# Mutational trials on a nanobody against 8-oxo-dGTP diphosphatase

## The starting design

The starting nanobody lay across a *Deinococcus* 8-oxo-dGTP diphosphatase, using all three complementarity-determining regions (CDRs). Every structure and binding effect described here was computed, not measured.

Target sequence: MTATFYLIVWLVVQDESGRVLLGRRDGTGYMSGLWGLPGGRVERGEALMSAAVREVQEELGLRVEPDSLRPLGVSRFDIDGMQGTDFLFLTHVWAGAPTPLDHTSEVGWFAPNALPGDCLPWLPDVLEAHLTRGAWLTEQLDGVAGVRILSP

Starting nanobody: QVQLQESGGGLVQAGGSLRLSCAKSGRTSSVSAMGWFRQAPGKEREFVAAIFWKNGLTNYADSVKGRFTILRDKGMNTAYLQMNSLEPEDTAVYYCAALSIRGIDDDEHVFWGQGTQVTVSS

This is the structural model for those sequences.
Amino acid sequence: MTATFYLIVWLVVQDESGRVLLGRRDGTGYMSGLWGLPGGRVERGEALMSAAVREVQEELGLRVEPDSLRPLGVSRFDIDGMQGTDFLFLTHVWAGAPTPLDHTSEVGWFAPNALPGDCLPWLPDVLEAHLTRGAWLTEQLDGVAGVRILSP
Amino acid sequence: QVQLQESGGGLVQAGGSLRLSCAKSGRTSSVSAMGWFRQAPGKEREFVAAIFWKNGLTNYADSVKGRFTILRDKGMNTAYLQMNSLEPEDTAVYYCAALSIRGIDDDEHVFWGQGTQVTVSS
């Protein structure tokens, strides 16, 4: 039996002041109420950019053209018995107003260096590396504080 | 891989208190969050409480807010669930869990303890 390897996309929607758009998780699970980026698993047969566009529309109601997306890099993770790859994209161009939809209770704009304390625990270090410092390849590993930057 | 050792269950009267413990061993540095779920007879397993190991952030099911407190002792590699003001509806097998912090919609990457019975008599 082969262990699952996750292919995940996350979309950073960034406004003119440099703030990023987050959604607050809905539901009754242990991650409910935490802020995170729009994103999710890449479906079978789905292109990466198509997945990012689909997820942001489903969760936050934004329409984003695939050709507006810029790659922000790749973060490989092997944490908590889960392994996979986060594919990060950035856009400054969208249509519609952010609206809390699928699995989302609230939306909000935050400076990337002042994220809410109740965000997904891995998010601040990954955004600092990829968005602020311009890394294009990082790792998130068990027992390692923060994120390990592999790109110059 | 991580191993979880649970303790602290038992029989208690309504209004009473219990404290559950869950010690992790093995690959303990690989555990980013710990929590408890519970399963009453004939019901699905439900979330109770979780604590994020690094920053201490906690989350609770609505049904236990204000009555249950989850704590961690990083030096002992142990999480605790303090359960106060217990009600008969809290009767269940309580499962300690090592939890994923990834935020994708999938609970299949949870390592479970063997469970501890908590029985609240009226």
């Amino acid at each position: 039996m082969t262990a699952t390897f996750y292919l995940i996309v996350w979309l950073v929607v960034q406004d003119e002041s440099g703030r990023v758009l987050l959604g607050r998780r809905d539901g009754t699970g242990y991650m409910s109420g935490l802020w995170g980026l729009p994103g999710g698993r890449v479906e079978r047969g789905e292109a990466l950019m198509s997945a990012a566009v689909r997820e942001v529309q489903e969760e936050l109601g934004l329409r984003v053209e695939p050709d507006s997306l810029r790659p922000l890099g790749v973060s490989r993770f092997d944490i908590d018995g889960m392994q996979g790859t986060d594919f990060l994209f950035l856009t400054h161009v969208w249509a519609g107003a952010p609206t809390p939809l699928d699995h989302t209770s609230e939306v909000g704009w935050f400076a990337p260096n002042a994220l809410p304390g109740d965000c997904l625990p891995w998010l601040p270090d990954v955004l600092e590396a990829h968005l602020t410092r311009g890394a294009w390849l990082t790792e998130q590993l068990d027992g390692v504080a923060g994120v390990r930057i592999l790109s110059p | 891989q991580v191993q979880l050792q649970e303790s602290g269950g038992g029989l208690v009267q309504a209004g009473g208190s219990l404290r559950l413990s869950c010690a992790k061993s093995g690959r303990t540095s690989s555990v980013s969050a710990m929590g408890w779920f519970r399963q009453a007879p004939g019901k699905e397993r439900e979330f109770v409480a979780a604590i994020f190991w690094k920053n201490g952030l906690t989350n609770y099911a609505d049904s236990v807010k204000g009555r249950f407190t989850i704590l961690r002792d990083k030096g002992m590699n142990t999480a605790y669930l303090q359960m106060n003001s217990l009600e008969p509806e809290d009767t269940a097998v309580y499962y300690c869990a090592a939890l994923s912090i990834r935020g994708i919609d999938d609970d299949e990457h949870v390592f479970w303890g063997q469970g501890t019975q908590v029985t609240v008599s009226s």

Numbering is sequential along each chain rather than by an antibody scheme. CDR1 met target Asp80 and Asp142, while CDR2 rested against Leu34, Asp118 and Pro121. CDR3 reached target Tyr6, Arg25, Met82 and Trp122, and framework Phe47 leaned on target Tyr30. Each trial mutated the best nanobody so far, termed the working design, and was compared with it.

## Trial 1: p.Arg102Phe

Arg102 in CDR3 lay against target Phe77, Met82 and Trp122, formed a salt bridge with Asp86 and hydrogen-bonded to Gln140. Due to p.Arg102Phe, the predicted interaction was severely undermined. No reliable placement emerged. Phenylalanine offers hydrophobic surface but cannot replace arginine's charge or side-chain hydrogen bonds, which probably mattered here.

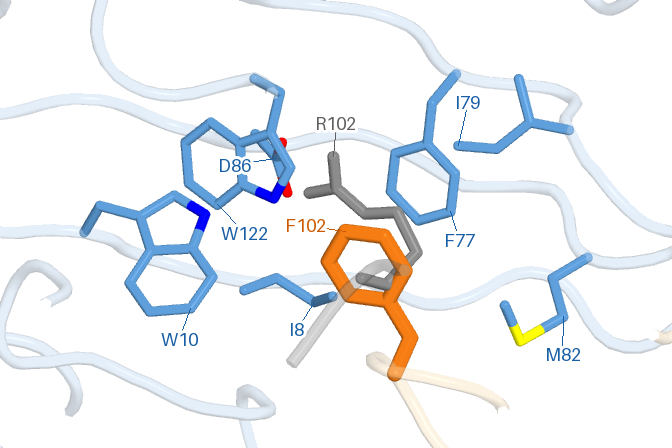
The p.Arg102Phe site (old side chain gray, new orange), with target residues in blue, including Phe77, Asp86 and Trp122. Each close-up shows one of several predicted models, with close polar atoms joined by dashes; the text counts only contacts that most of the models share.

## Trial 2: p.Val31Leu

Val31 in CDR1 only grazed target Asp80. For the p.Val31Leu variant, predicted binding improved, and it became the working design. Leu31 reached target Ile79, Pro121, Trp122 and Gln140, suggesting that its extra length filled a largely hydrophobic patch. Binder Ser30 and Ser32 lost backbone hydrogen bonds to target Asp80, which gained a salt bridge with framework Lys24.

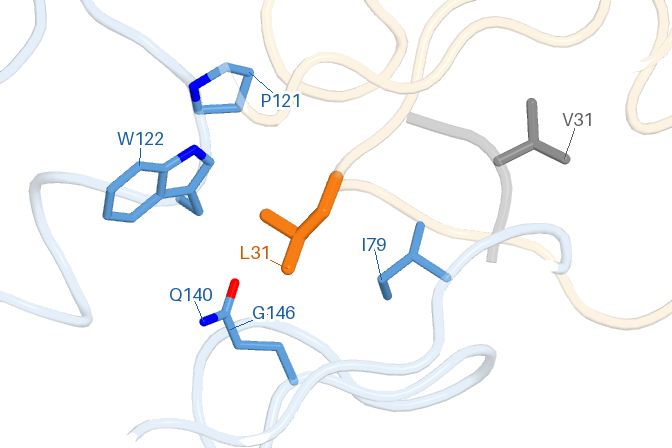
The p.Val31Leu site with target Ile79, Pro121, Trp122 and Gln140, the old binder overlaid on the new pose.

## Trial 3: p.Ser32Asn and p.Glu108Ile

Binder Ser32 (CDR1) now only brushed target Ile79 and Asp80, and Glu108 (CDR3) made faint contacts that included Tyr30 and Arg41. Following these mutations, the nanobody was predicted to bind far more weakly. Asn32 met target Pro121, and Ile108 met Thr28 and Tyr30. However, binder Leu31 left Pro121 and the Lys24 salt bridge broke, suggesting an unfavorable shift in pose.

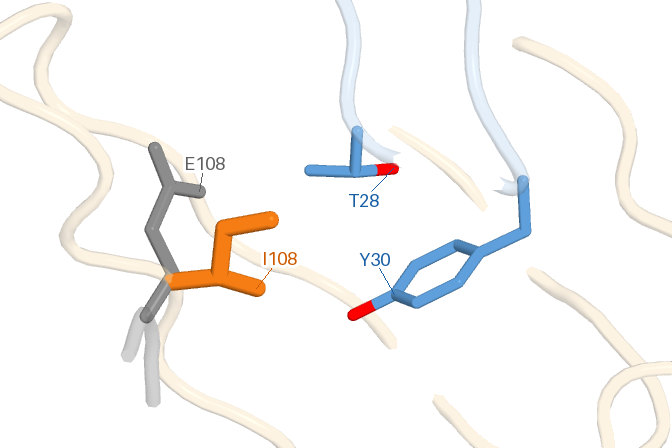
The p.Glu108Ile site with target Thr28 and Tyr30, the old binder overlaid on the new pose.

## Trial 4: p.Lys54Phe and p.Asn55Asp

In CDR2, Lys54 formed a salt bridge with target Asp125, and Asn55 hydrogen-bonded to the Gly117 backbone. In the models, the pair appeared to compromise binding severely. Neither replacement held a stable contact. Removing a positive charge and adding a negative one probably suited this acidic edge poorly.

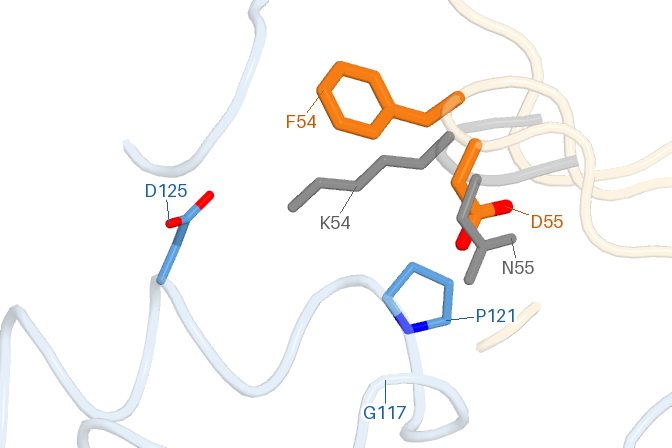
The p.Lys54Phe and p.Asn55Asp sites with target Gly117, Pro121 and Asp125.

## Trial 5: p.Arg27Ile and p.Thr28Met

In CDR1, Arg27 rested on target Asp142 and Gly143, and Thr28 shared a backbone hydrogen bond with Gly143. Due to these mutations, the modelled interaction was undermined. Ile27 retained only Gly143, and Met28 had no persistent partner. Hydrophobic side chains may have fitted poorly beside this acidic target loop.

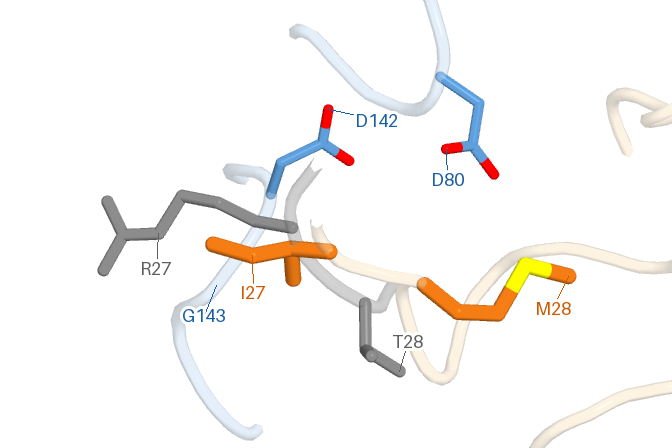
The p.Arg27Ile and p.Thr28Met sites with target Asp80, Asp142 and Gly143.

## Trial 6: p.Thr28Ile and p.Leu31Asn

Binder Thr28 bonded to target Gly143, while Leu31 occupied the patch around Ile79 and Trp122. For this double variant, predicted binding deteriorated. Ile28 lost the bond, and Asn31 merely skimmed the patch, plausibly because a polar amide substitutes poorly for leucine. Binder Arg102 also lost its backbone hydrogen bond to target Trp122.

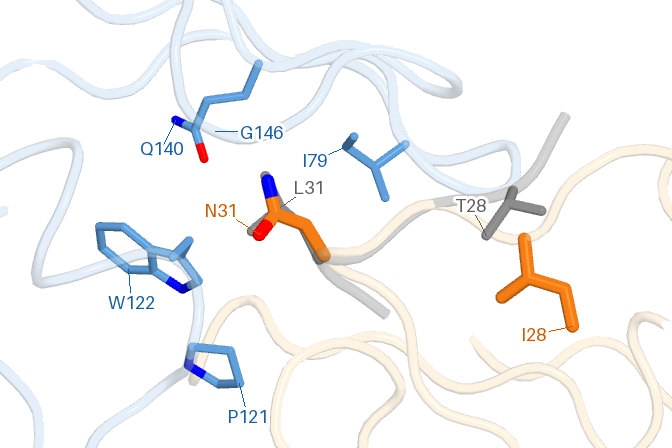
The p.Leu31Asn and p.Thr28Ile sites with target Ile79, Pro121, Trp122 and Gln140.

## Trial 7: p.Leu57Trp and p.His109Pro

Leu57 (CDR2) touched target Leu34 and Asp118, and His109 (CDR3) touched Met82. Following both mutations, the nanobody was predicted to bind more strongly, and both were carried forward. Trp57 spread across target Tyr30, Met31 and Leu34, whereas Pro109 made little contact. Binder Asp105 and Asp107 newly engaged target Arg25. The broader ring, a stiffer CDR3 or both may have helped.

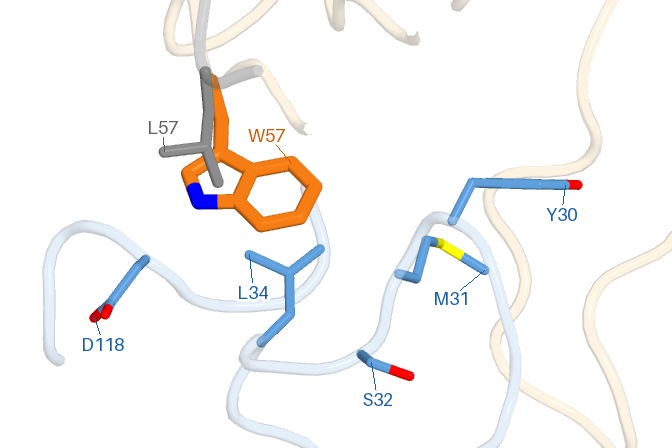
The p.Leu57Trp site with target Tyr30, Met31, Leu34 and Asp118.

## Trial 8: p.Ile101Val

Ile101 in CDR3 lay against target Pro121 and Trp122, with a backbone hydrogen bond to the latter. In the models, p.Ile101Val appeared to be neutral, and it was not adopted. Valine kept the bond and the Pro121 contact, so the lost packing against Trp122 apparently contributed little.

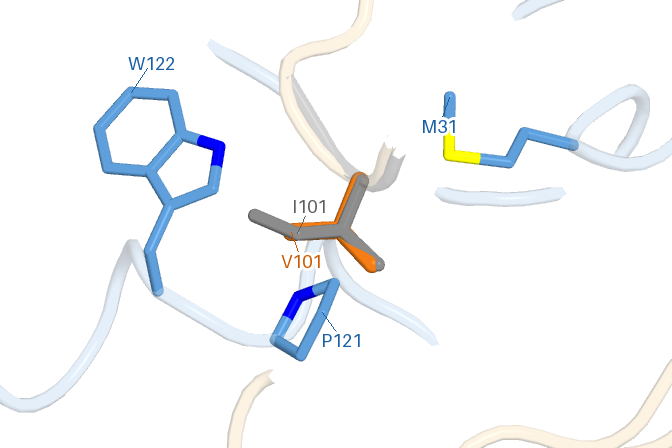
The p.Ile101Val site with target Met31, Pro121 and Trp122.

## Trial 9: p.Asp106Tyr

Asp106 in CDR3 lightly contacted target Gly27, Thr28 and His103. Due to p.Asp106Tyr, the predicted interaction was undermined. Tyrosine settled against target Thr28 and hydrogen-bonded to His103, but binder Lys24, Arg27 and Thr28 each lost a contact. Accommodating the ring may have cost more elsewhere than it gained locally.

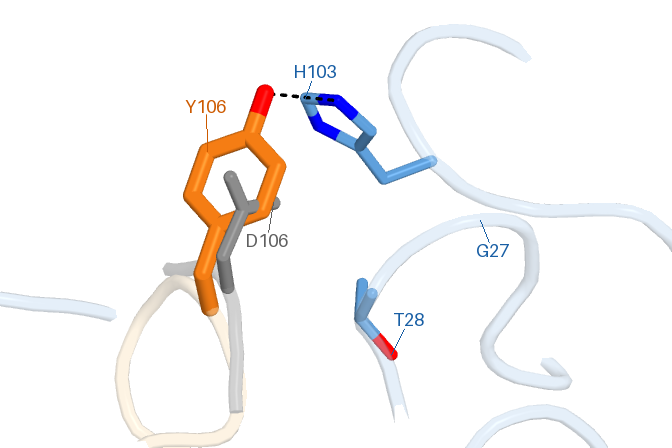
The p.Asp106Tyr site with target Gly27, Thr28 and His103.

## Trial 10: p.Thr28Tyr and p.Phe111Leu

Binder Thr28 held its backbone bond to target Gly143, and Phe111 (CDR3) covered Gly81. For this variant, modelled binding deteriorated. Neither new residue maintained a contact, and binder Lys24 parted from target Asp80. Leucine perhaps lacked the reach of phenylalanine, while a larger residue at position 28 may again have disturbed CDR1.

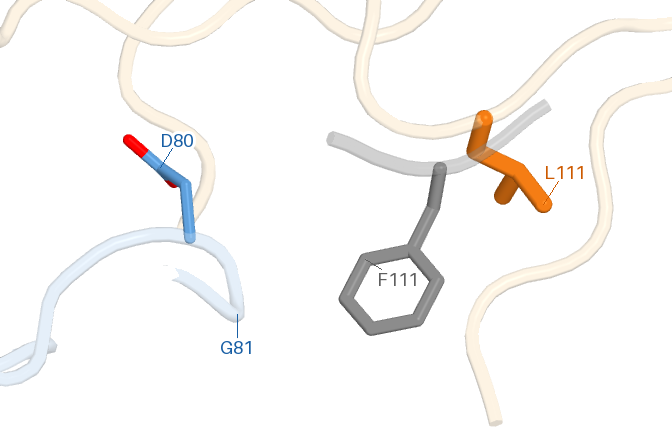
The p.Phe111Leu site with target Asp80 and Gly81.

## Trial 11: p.Leu99Ile and p.Asp106Glu

In CDR3, Leu99 rested on target Tyr30, while Asp106 remained marginal near His103. Following these mutations, the nanobody was expected to bind more strongly, and it became the working design. Ile99 retained Tyr30, and Glu106 reached target Tyr6 and formed a salt bridge with Arg41. Glutamate's extra methylene offered a plausible explanation, although neither mutation was tested alone.

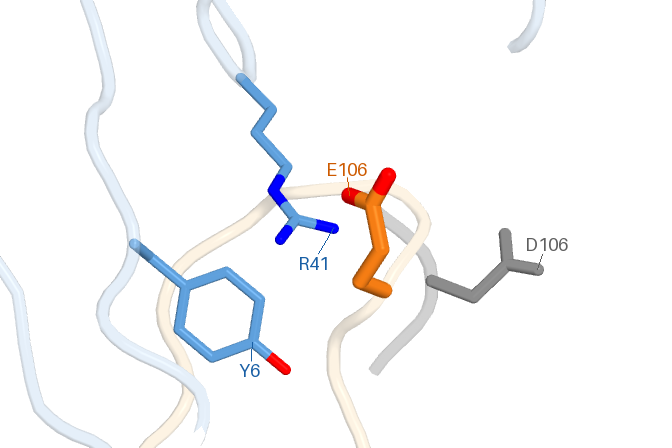
The p.Asp106Glu site with target Tyr6 and Arg41, the old binder overlaid on the new pose.

## Trial 12: p.Ser100Asp and p.Phe111Ile

In CDR3, Ser100 touched target Ile79 and Met82 and hydrogen-bonded to the Ile79 backbone, while Phe111 covered Asp80 and Gly81. In the models, the pair appeared to compromise binding greatly. Asp100 lost Ile79, bonding through its backbone to target Tyr30 instead, and Ile111 kept only Asp80. Aspartate lacks serine's hydroxyl donor and may have been repelled by target Asp80.

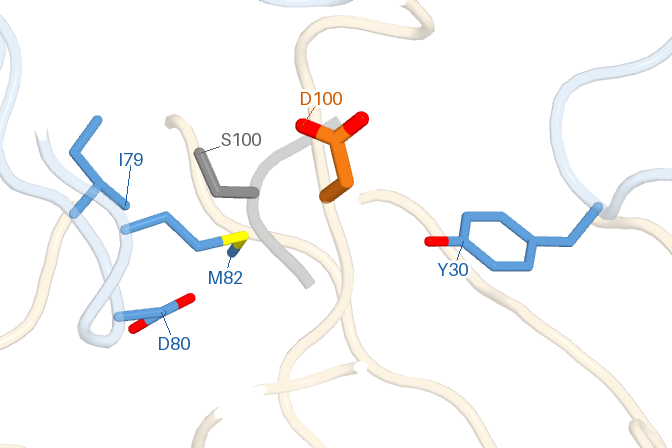
The p.Ser100Asp site with target Tyr30, Ile79, Asp80 and Met82.

## Trial 13: p.Ser29Ile and p.Pro109Asn

Ser29 (CDR1) contacted target Ile79, and Pro109 now rested on Tyr30. Due to these mutations, the predicted interaction was sharply undermined. Ile29 moved to target Asp80, and Asn109 engaged Gly81 and Met82. Binder Lys24 lost its salt bridge and Thr28 its backbone bond. Added bulk in CDR1 or a looser CDR3 may have displaced the nanobody.

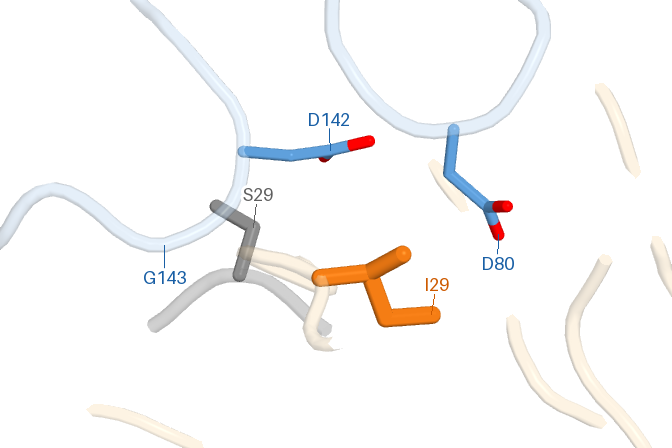
The p.Ser29Ile site with target Asp80, Asp142 and Gly143, the old binder overlaid on the new pose.

## Trial 14: p.Lys54Tyr and p.Glu106Tyr

Binder Lys54 and Glu106 formed salt bridges with target Asp125 and Arg41, respectively. For this variant, predicted binding deteriorated greatly. Tyr54 found no lasting partner, and Tyr106 only grazed Arg41. Neutral rings could replace neither charge pair, which probably accounted for much of the decline.

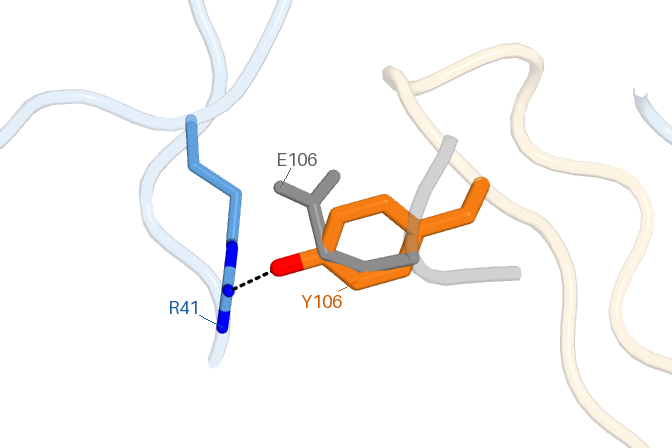
The p.Glu106Tyr site with target Arg41, the old binder overlaid on the new pose.

## Trial 15: p.Trp57Leu and p.Val110Ile

Trp57 now lay against target Leu34 and Asp118, and Val110 (CDR3) against Gly81. Following these mutations, the nanobody was predicted to bind much more weakly. Leu57 scarcely reached either partner, and Ile110 shifted to target Tyr30. The result was consistent with a benefit from tryptophan, although the CDR3 change could also have contributed.

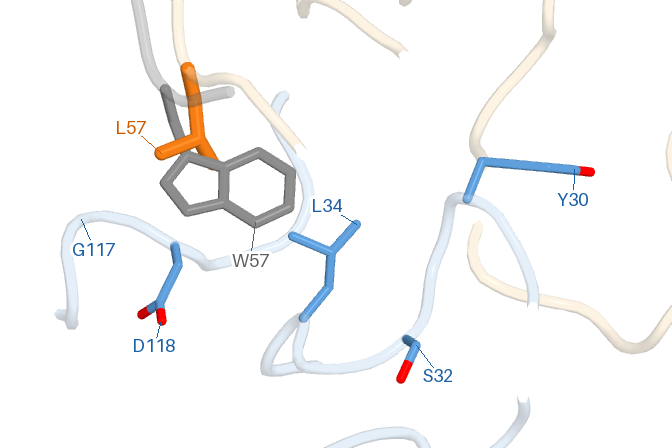
The p.Trp57Leu site with target Tyr30, Leu34 and Asp118.

## Trial 16: p.Phe111Ile

Binder Phe111 covered target Asp80 and Gly81. In the models, p.Phe111Ile alone appeared to compromise binding. Isoleucine kept both partners, so local contacts did not explain the result. However, binder Glu106 lost its salt bridge and Asp107 its hydrogen bond to target Tyr30, suggesting that the ring helped position CDR3. The larger decline in trial 12 implied an additional cost from p.Ser100Asp.

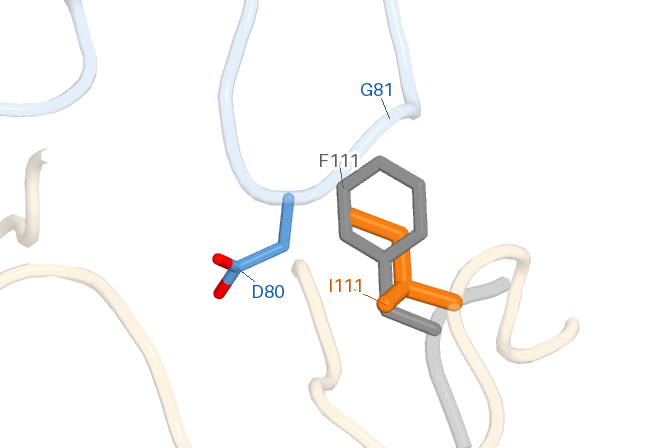
The p.Phe111Ile site with target Asp80 and Gly81.

## The final design

The best design came from trial 11 and carried p.Val31Leu, p.Leu57Trp, p.Leu99Ile, p.Asp106Glu and p.His109Pro. It was predicted to bind far better than the start, with a confidently modelled interface.

Final nanobody: QVQLQESGGGLVQAGGSLRLSCAKSGRTSSLSAMGWFRQAPGKEREFVAAIFWKNGWTNYADSVKGRFTILRDKGMNTAYLQMNSLEPEDTAVYYCAAISIRGIDEDEPVFWGQGTQVTVSS

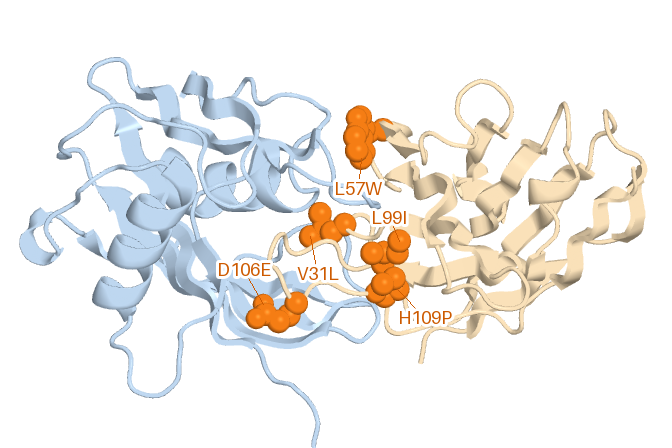
The final complex, with the target pale blue, the binder pale orange and the changed side chains as orange spheres.

## What the predictions favored

The clearest single-mutation evidence favored binder Arg102, beside target Asp86 and Trp122; Leu31, against Ile79 and Trp122; and Phe111, over Asp80 and Gly81. Binder position 101 accepted either isoleucine or valine.

Paired mutations, with less certain attribution, favored Lys54 and Asn55 facing target Asp125 and Gly117, and Glu106 facing target Arg41. They also supported a broad aromatic at binder position 57, a small hydroxyl at 100 and proline at 109. Binder Phe47, Ile99 and Asp107 clustered around target Tyr30, and Lys24 and Asp105 added salt bridges to target Asp80 and Arg25, although these roles were not individually tested.

The predictions argued against replacing charged partners with aromatic rings, adding negative charge at binder positions 55 or 100, and enlarging positions 28 or 29. New local contacts often failed to pay off when established ones were lost elsewhere.